# Tuning a nanobody against an AAA+ ATPase

The target is an AAA+ superfamily ATPase from Gammaproteobacteria.

Target sequence: MPLVIEQDDRLWGVEVKKVASVQSKDGRGLARLAEQAGPSWQGGILLYTGTNTLRLEDIPSAFAVPMDQLWNKDIR

Starting nanobody, numbered sequentially along the chain: QVQLQESGGGLVQAGGSLRLSCAASGRTFRILAMGWFRQAPGKEREFVAAIFWDEDSTYDADSVKGRFAISRDNAKNTVYLQMNSLKPEDTAVYYCAALIAIVKGGGLEIKDYWGQGTQVTVSS

Backbone model:
């Protein structure tokens, strides 16, 4: 199930899948959330194990993002 | 904003076990994932294990698979790294890291936060 982030009637979704290639079924949770949120939907992210950031065509304002792009190697 | 506090490091003999803890505190935030990285002297920092807040999905580095286990406490923003069958090669500073979702400027931003590290030393 996607993680839901809500602020001031605005909604975002984040979902995680252990897949290197995104198929339409992988975004079903985000798609359902977007439909339920209606006008409140602002966008979503599908974190996956692939290498490229991809647009999720069936979901408004949603992208598949590689997990490793989010971890920072810099340490103070 | 967000502070990460590691604990549980120390000196242990090879074959032994340690349990690391990391507690996240600070302003209201949405945790997406927490995990552990480590850095031995003269080496680059490497990924050890992570747990995501979705369905508690876990990921482990091959070098620790079967020996280390990451878990979390649902009542607290705290993760644990159970380290078993420790080897001298596991000697490193272990850093807790978190991925936090923040709404900023009308959009969603994901930021990483890091603890100060805790030393784990495995003697032969």
């Amino acid at each position: 199930m996607p993680l839901v982030i809500e602020q001031d009637d605005r909604l975002w979704g984040v979902e995680v899948k252990k897949v290197a290639s995104v198929q339409s079924k992988d975004g079903r949770g985000l798609a359902r959330l977007a439909e339920q949120a209606g006008p409140s939907w602002q966008g979503g992210i599908l974190l996956y194990t692939g290498t490229n950031t991809l647009r999720l065509e069936d979901i408004p304002s949603a992208f598949a993002v590689p997990m490793d792009q989010l971890w920072n190697k810099d340490i103070r | 904003q967000v502070q990460l506090q590691e604990s549980g490091g120390g000196l242990v003999q090879a074959g032994g076990s340690l349990r690391l803890s990391c507690a996240a505190s600070g302003r209201t935030f949405r945790i997406l994932a927490m995990g552990w990285f480590r850095q031995a002297p003269g080496k680059e920092r490497e990924f050890v294990a992570a747990i995501f807040w979705d369905e508690d999905s876990t990921y482990d580095a091959d070098s620790v698979k079967g020996r280390f286990a990451i878990s979390r406490d649902n009542a607290k923003n705290t993760v644990y790294l159970q380290m078993n069958s420790l080897k001298p090669e596991d000697t490193a500073v272990y850093y807790c890291a978190a991925l936090i979702a923040i709404v900023k400027g009308g959009g969603l931003e994901i930021k990483d936060y890091w603890g100060q590290g805790t030393q784990v030393t495995v003697s032969s």

Every structure and outcome here reflects a computer model's prediction of the interface, not a lab measurement.

## The loops facing the target's strands

The first mutant carries D54L in the nanobody's CDR2, and predicted affinity falls. In the starting design, the aspartate rests against target V16. Leucine might seem a more natural partner for a valine, yet the model can no longer place the binder with confidence, and the old contact doesn't explain why. The starting design remains the parent, the best design so far on which each mutant is built.

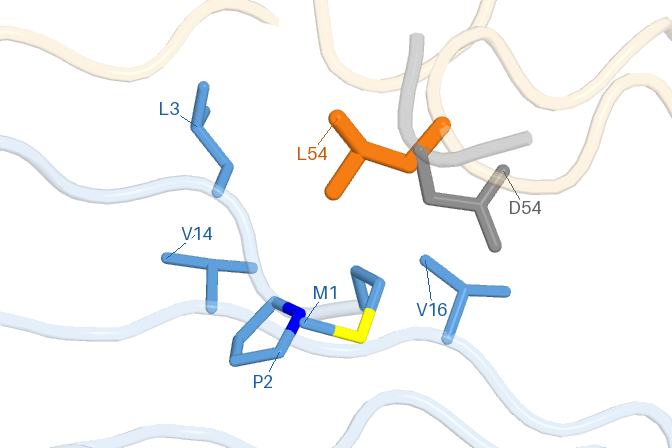
D54L near target L3, V14 and V16, with the old side chain in gray, the new one in orange and target residues in blue. These views use one predicted model apiece and draw its polar contacts as dashes; the text goes by what most predictions agree on, which may be fewer bonds.

Pairing E55M in CDR2 with V103Q in CDR3 makes predicted affinity fall sharply. The parent's E55 only grazes target M1, while its V103 sits against target Q7 and W12. The mutant has no reliable pose. A longer, polar glutamine may fit poorly beside the tryptophan ring, though neither mutation is tested alone.

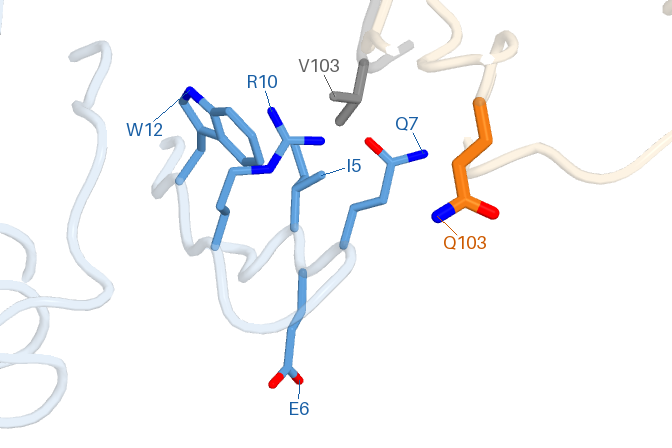
V103Q laid onto the parent's pose, beside target I5, Q7 and W12.

Next come D54W and T58G in CDR2 with L108V in CDR3, and predicted affinity drops steeply. Binder L108 lies against target I5 and W12, a nonpolar surface that the shorter valine may struggle to reach. Tryptophan also adds bulk near target V16, and glycine could loosen CDR2, even though T58 has no steady contact. With the mutant's placement uncertain, any of these could be responsible.

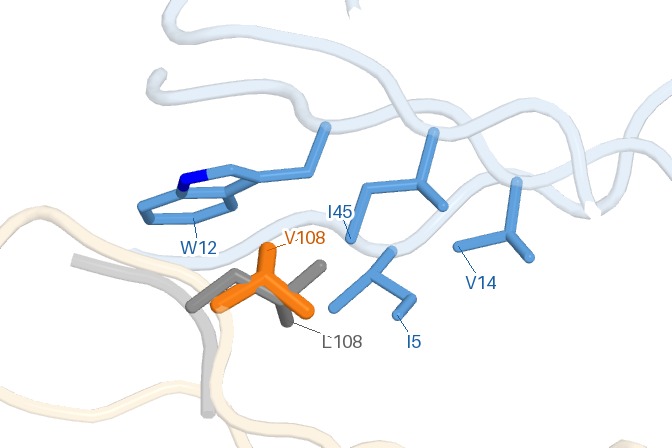
L108V among target I5, W12, V14 and I45.

With A101S alone in CDR3, predicted affinity falls. The alanine's methyl group touches target I5, whereas the serine mutant yields no convincing complex. Serine adds only a hydroxyl, which suggests that a polar group is unwelcome next to this isoleucine, whose side chain cannot hydrogen-bond to it.

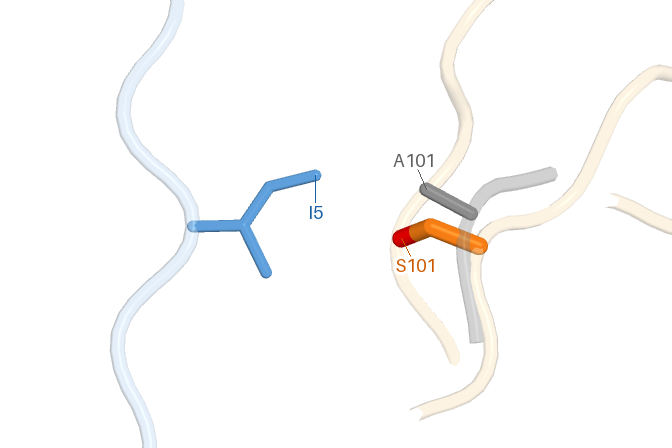
A101S next to target I5.

## CDR3, from the helical patch to W12

D112A, near the end of CDR3, raises predicted affinity. The aspartate only brushes target L70 and W71, while the alanine makes a backbone hydrogen bond to target D74. Removing a negative charge plausibly lets the loop approach that acidic residue.

Elsewhere, binder L32 gains target L47, binder L99 gains target M67, and binder G106 forms a backbone hydrogen bond with target R10. Binder R30 and Y59 lose their packing against target I5 and K18, respectively. This mutant becomes the parent.

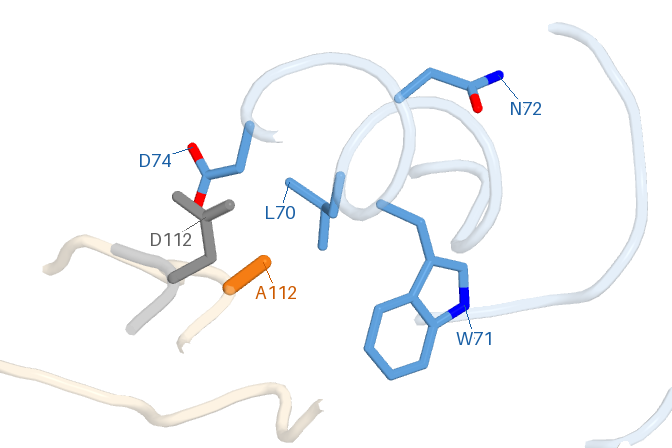
D112A beside target L70, W71 and D74.

Predicted affinity falls when CDR3 takes L99M. Leucine nestles against target M67, L70 and W71, a hydrophobic helical patch, and methionine keeps L70 and W71 but loses M67. Other contacts shift too: at target K18, the binder loses F52's packing and T58's backbone hydrogen bond, while Y59 returns. The branched leucine may simply fit this patch better than a flexible methionine.

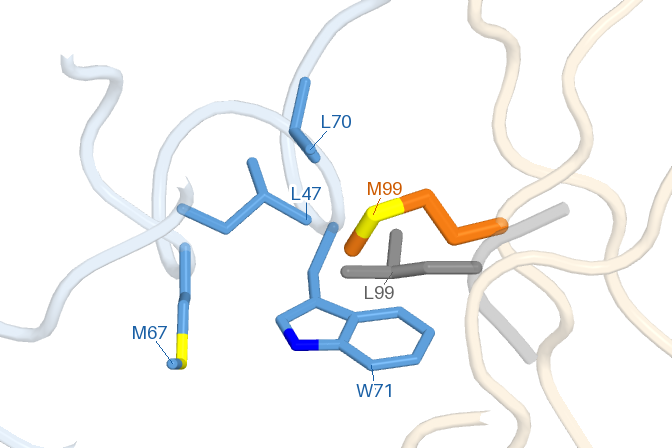
L99M facing target L47, M67, L70 and W71.

Combining L32I in CDR1 with A97I and A112S in CDR3 leaves predicted affinity about level. Binder I32 only skims target V14 and L47, where leucine packed, and S112 lacks the backbone bond to target D74. I97 still meets target W71, which also picks up binder F47 and A50. Gains and losses may cancel, and none of these mutations is kept.

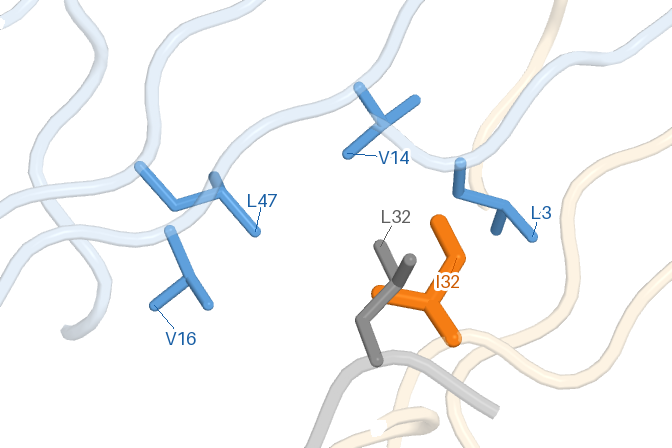
L32I among target L3, V14, V16 and L47.

G106R and L108I, both in CDR3, together lower predicted affinity. The glycine's backbone hydrogen bond to target R10 passes to binder G105, and the new arginine makes only glancing contact with target R10, W12 and Q42. Binder position 108 keeps target W12 but trades I45 for I5. Either the positive charge near R10 or the altered packing could account for the decline.

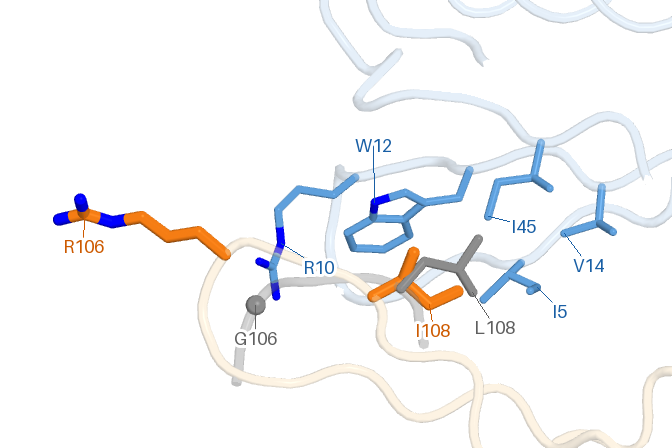
L108I and G106R near target I5, R10, W12 and I45.

## Around target V16, K18 and M67

The next mutant has R30L in CDR1, F52S in CDR2 and K111E in CDR3, and predicted affinity rises. Binder R30 had packed against target L3 and hydrogen-bonded to the backbone of V4, whereas leucine finds a nonpolar partner in target I5. The small S52 keeps target V16 but gives up K18 and M67, which binder Y59 now contacts, perhaps because it has more room. E111 loses the lysine's faint touch on target D74. The credit can't be divided, and all three mutations pass into the new parent.

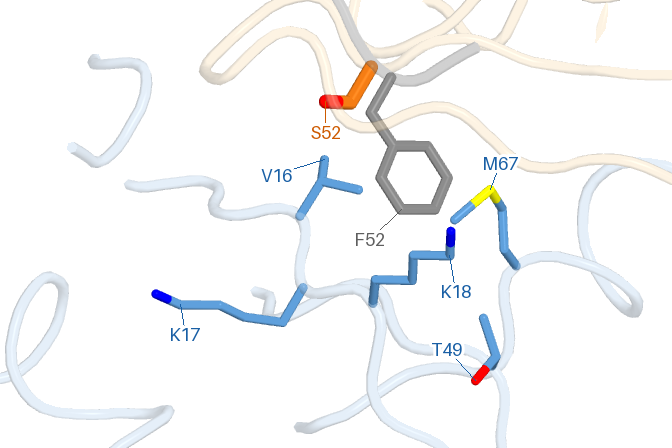
F52S beside target V16, K18 and M67.

Predicted affinity plunges with Y59H in CDR2 plus A97L and A112V in CDR3. In the parent, Y59 spans target K18, T49 and M67, A97 meets target W71, and A112 now lightly touches target L70 and D74. No dependable pose emerges for the mutant. Histidine may cover the tyrosine's surface poorly, but the CDR3 changes could also matter, even though an earlier combination tolerated isoleucine at 97.

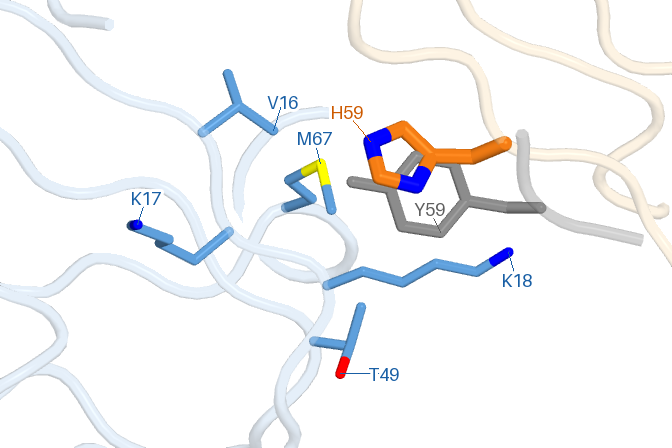
Y59H near target K18, T49 and M67.

L30F, D54N and V103N, one in each CDR, bring a large fall in predicted affinity. The parent's L30 and V103 lean on target I5 and W12, respectively, and its D54 lies against target V16, close to the like-charged E15. Asparagine should ease that repulsion, yet the model cannot settle on a complex. As with V103Q, a polar amide beside W12 is one suspect.

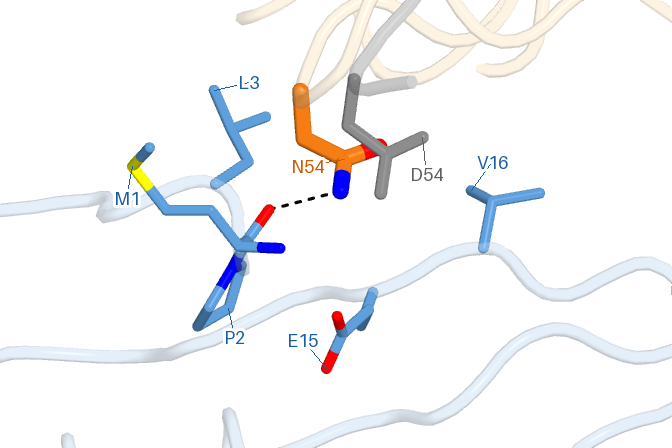
D54N near target L3, E15 and V16.

For L30S, E55D and L99E, again spread across the CDRs, predicted affinity falls a long way. Binder L30 and L99 both had hydrophobic partners, target I5 and the helical patch, and E55D retains a negative charge at a position near target E15. The new contacts can't be read reliably, but burying a glutamate against target M67, L70 and W71 would probably be costly.

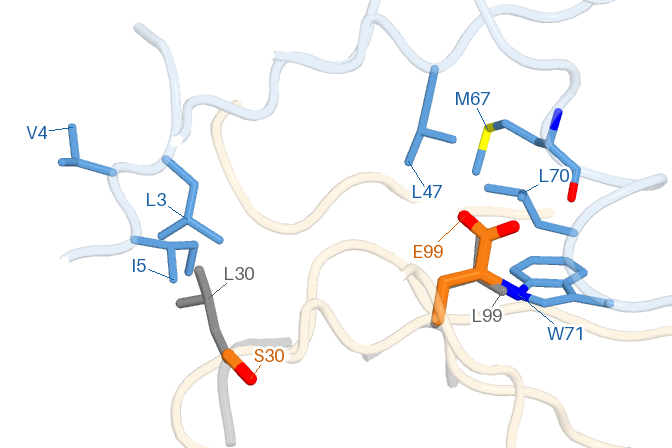
L99E and L30S, with target I5, M67, L70 and W71.

L99M is now tried alone on this parent, and predicted affinity drops heavily. Leucine contacts target M67, L70 and W71, while the methionine version has no trustworthy placement. Since both side chains are hydrophobic and similar in size, shape seems to matter here.

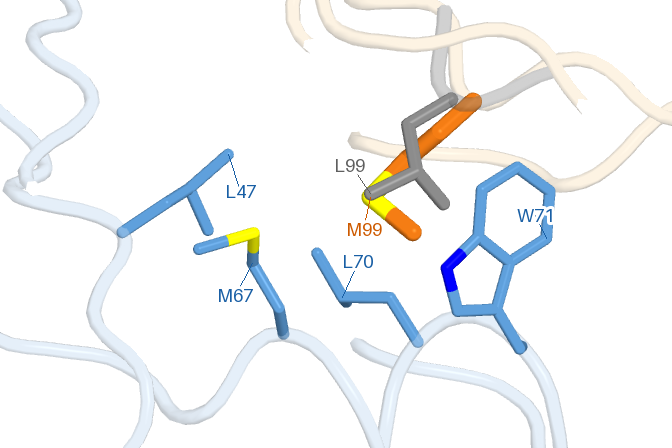
L99M at target M67, L70 and W71, with L47 nearby.

With F29D in CDR1 and S57D in CDR2, predicted affinity rises. Neither original residue has a steady contact with the target. Now D29 grazes target L3 and D57 lies against target K18, while binder S52 loosens from target V16. An acidic side chain beside a lysine is an appealing explanation, although the modelled contact is packing rather than a salt bridge, and D29 may contribute. Both mutations join the parent.

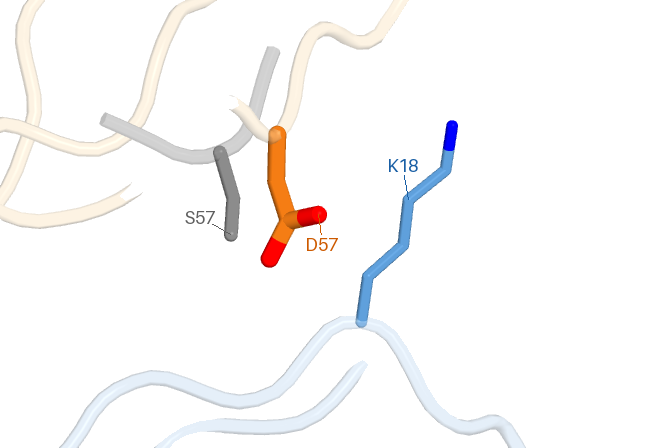
S57D next to target K18.

## The K18 loop and the hydrophobic face

T58E in CDR2 together with L99M lowers predicted affinity. Binder E58 preserves the backbone hydrogen bond to target K18, M99 retains target M67, L70 and W71, and binder I110 even gains target V14. The contacts offer no clear reason for the loss.

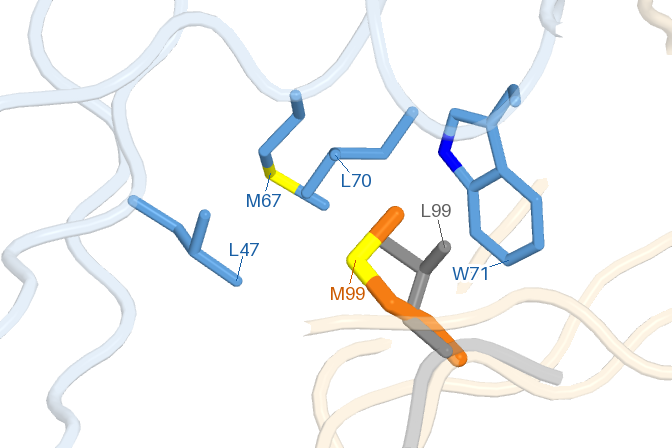
L99M alongside target L47, M67, L70 and W71.

Predicted affinity falls steeply for D57Q and Y59N in CDR2 combined with L108H in CDR3. The parent's D57 and Y59 both rest on target K18, with Y59 also reaching T49, and its L108 fits among target W12, V14 and I45. The mutant's pose is uncertain. It removes a charge and an aromatic ring at one site while adding polarity at another, so both may suffer.

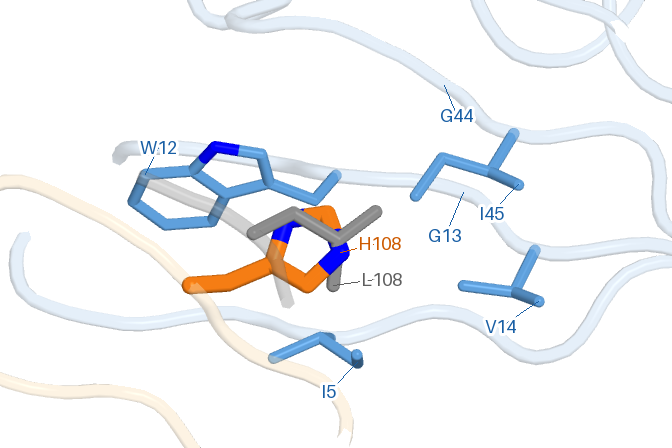
L108H among target I5, W12, V14 and I45.

Y59G in CDR2, with L99F and G106S in CDR3, sends predicted affinity far down. Glycine removes the ring that covered target K18 and T49, and phenylalanine may crowd the helical patch where leucine sat. The parent's G106 only skirts target R10 and W12. Without a credible model of the mutant complex, these explanations remain guesses.

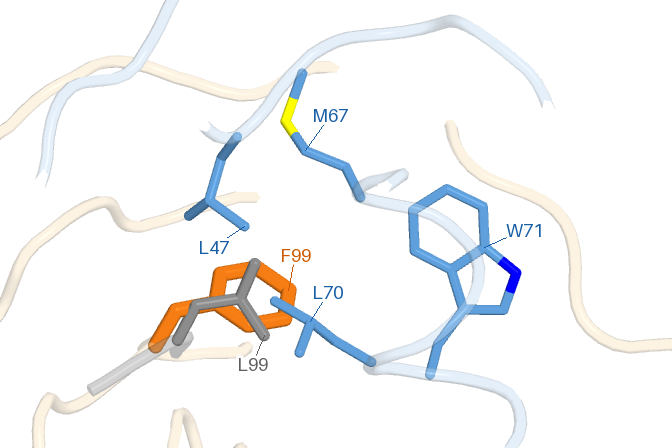
L99F facing target L47, M67, L70 and W71.

On its own in the current parent, L99M makes predicted affinity fall. Methionine keeps target M67, L70 and W71 and adds L47, while binder I110 gains target V14. The contacts don't explain this result, but it agrees with the other L99M mutants: touching more residues need not mean a better fit.

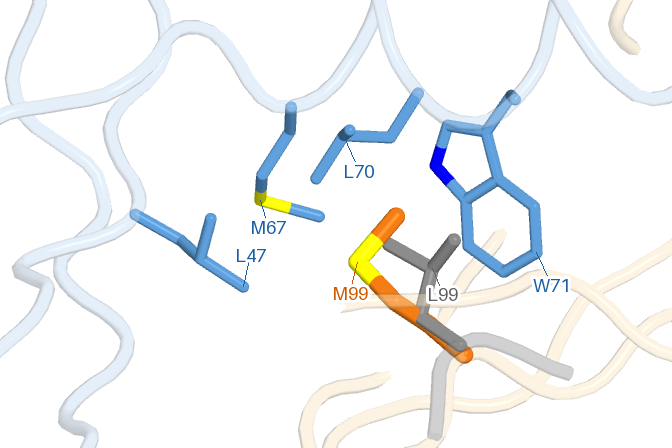
L99M with target L47, M67, L70 and W71 around it.

S52W and D57Y in CDR2 are combined with G106Y in CDR3, and predicted affinity falls sharply. W52 packs against target V16 and M67, where serine only brushed V16. Y57 stays on target K18, and Y106 has as little contact with target R10 and W12 as glycine did. Meanwhile, binder Y59 loses target K18 and T49, and binder L108 loses target V14. The new CDR2 rings may displace Y59, and losing the negative charge beside K18 could add to the cost.

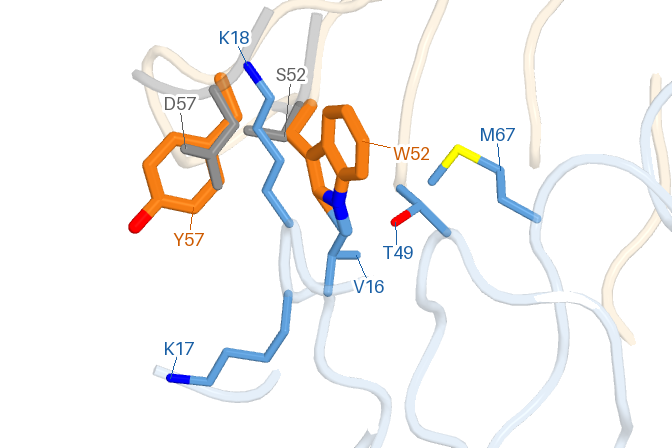
S52W and D57Y near target V16, K18, T49 and M67.

## The whole interface

The best design is the parent that emerges from the F29D and S57D mutant. It carries F29D, R30L, F52S, S57D, K111E and D112A, its interface is confidently modelled, and its predicted affinity is far above that of the starting nanobody.

Final sequence: QVQLQESGGGLVQAGGSLRLSCAASGRTDLILAMGWFRQAPGKEREFVAAISWDEDDTYDADSVKGRFAISRDNAKNTVYLQMNSLKPEDTAVYYCAALIAIVKGGGLEIEAYWGQGTQVTVSS

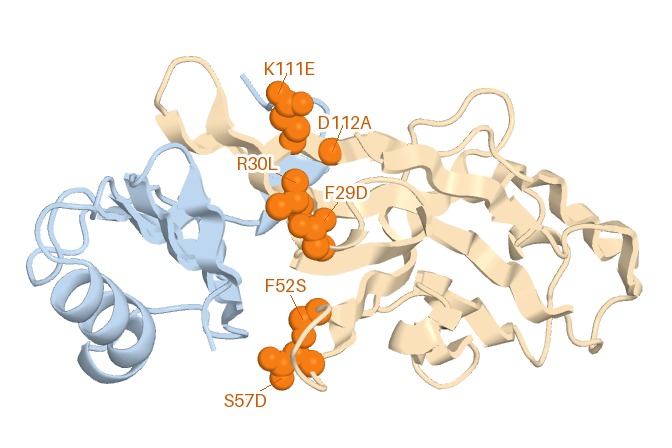
The final complex, with the target in pale blue, the binder in pale orange and side chains that differ from the start as orange spheres.

The predictions favor a binder that covers the target's hydrophobic face with well-fitted nonpolar side chains. Binder L99 sits on target M67, L70 and W71, with framework F37 and CDR3's A97 also against W71. Binder L32, V103, L108 and I110 cover the target's strands, including I5, W12, V14, I45 and L47. The clearest preference is for leucine at 99, which beats methionine in every parent where they are compared. Support for V103 and L108 comes from combined mutations, and F37 and I110 are never varied.

Around target K18, the favored binder arrangement is an aspartate at 57, a backbone hydrogen bond from 58 and a tyrosine at 59, with a small residue at 52 that may leave the ring room. Near target D74, alanine at binder position 112 is preferred to aspartate.

The predictions argue directly against leucine at binder position 54, methionine at 99 and serine at 101. More tentatively, since these changes come in groups, they discourage polar or charged side chains at 99, 103 and 108, replacing Y59 or G106, and crowding CDR2 with additional large rings.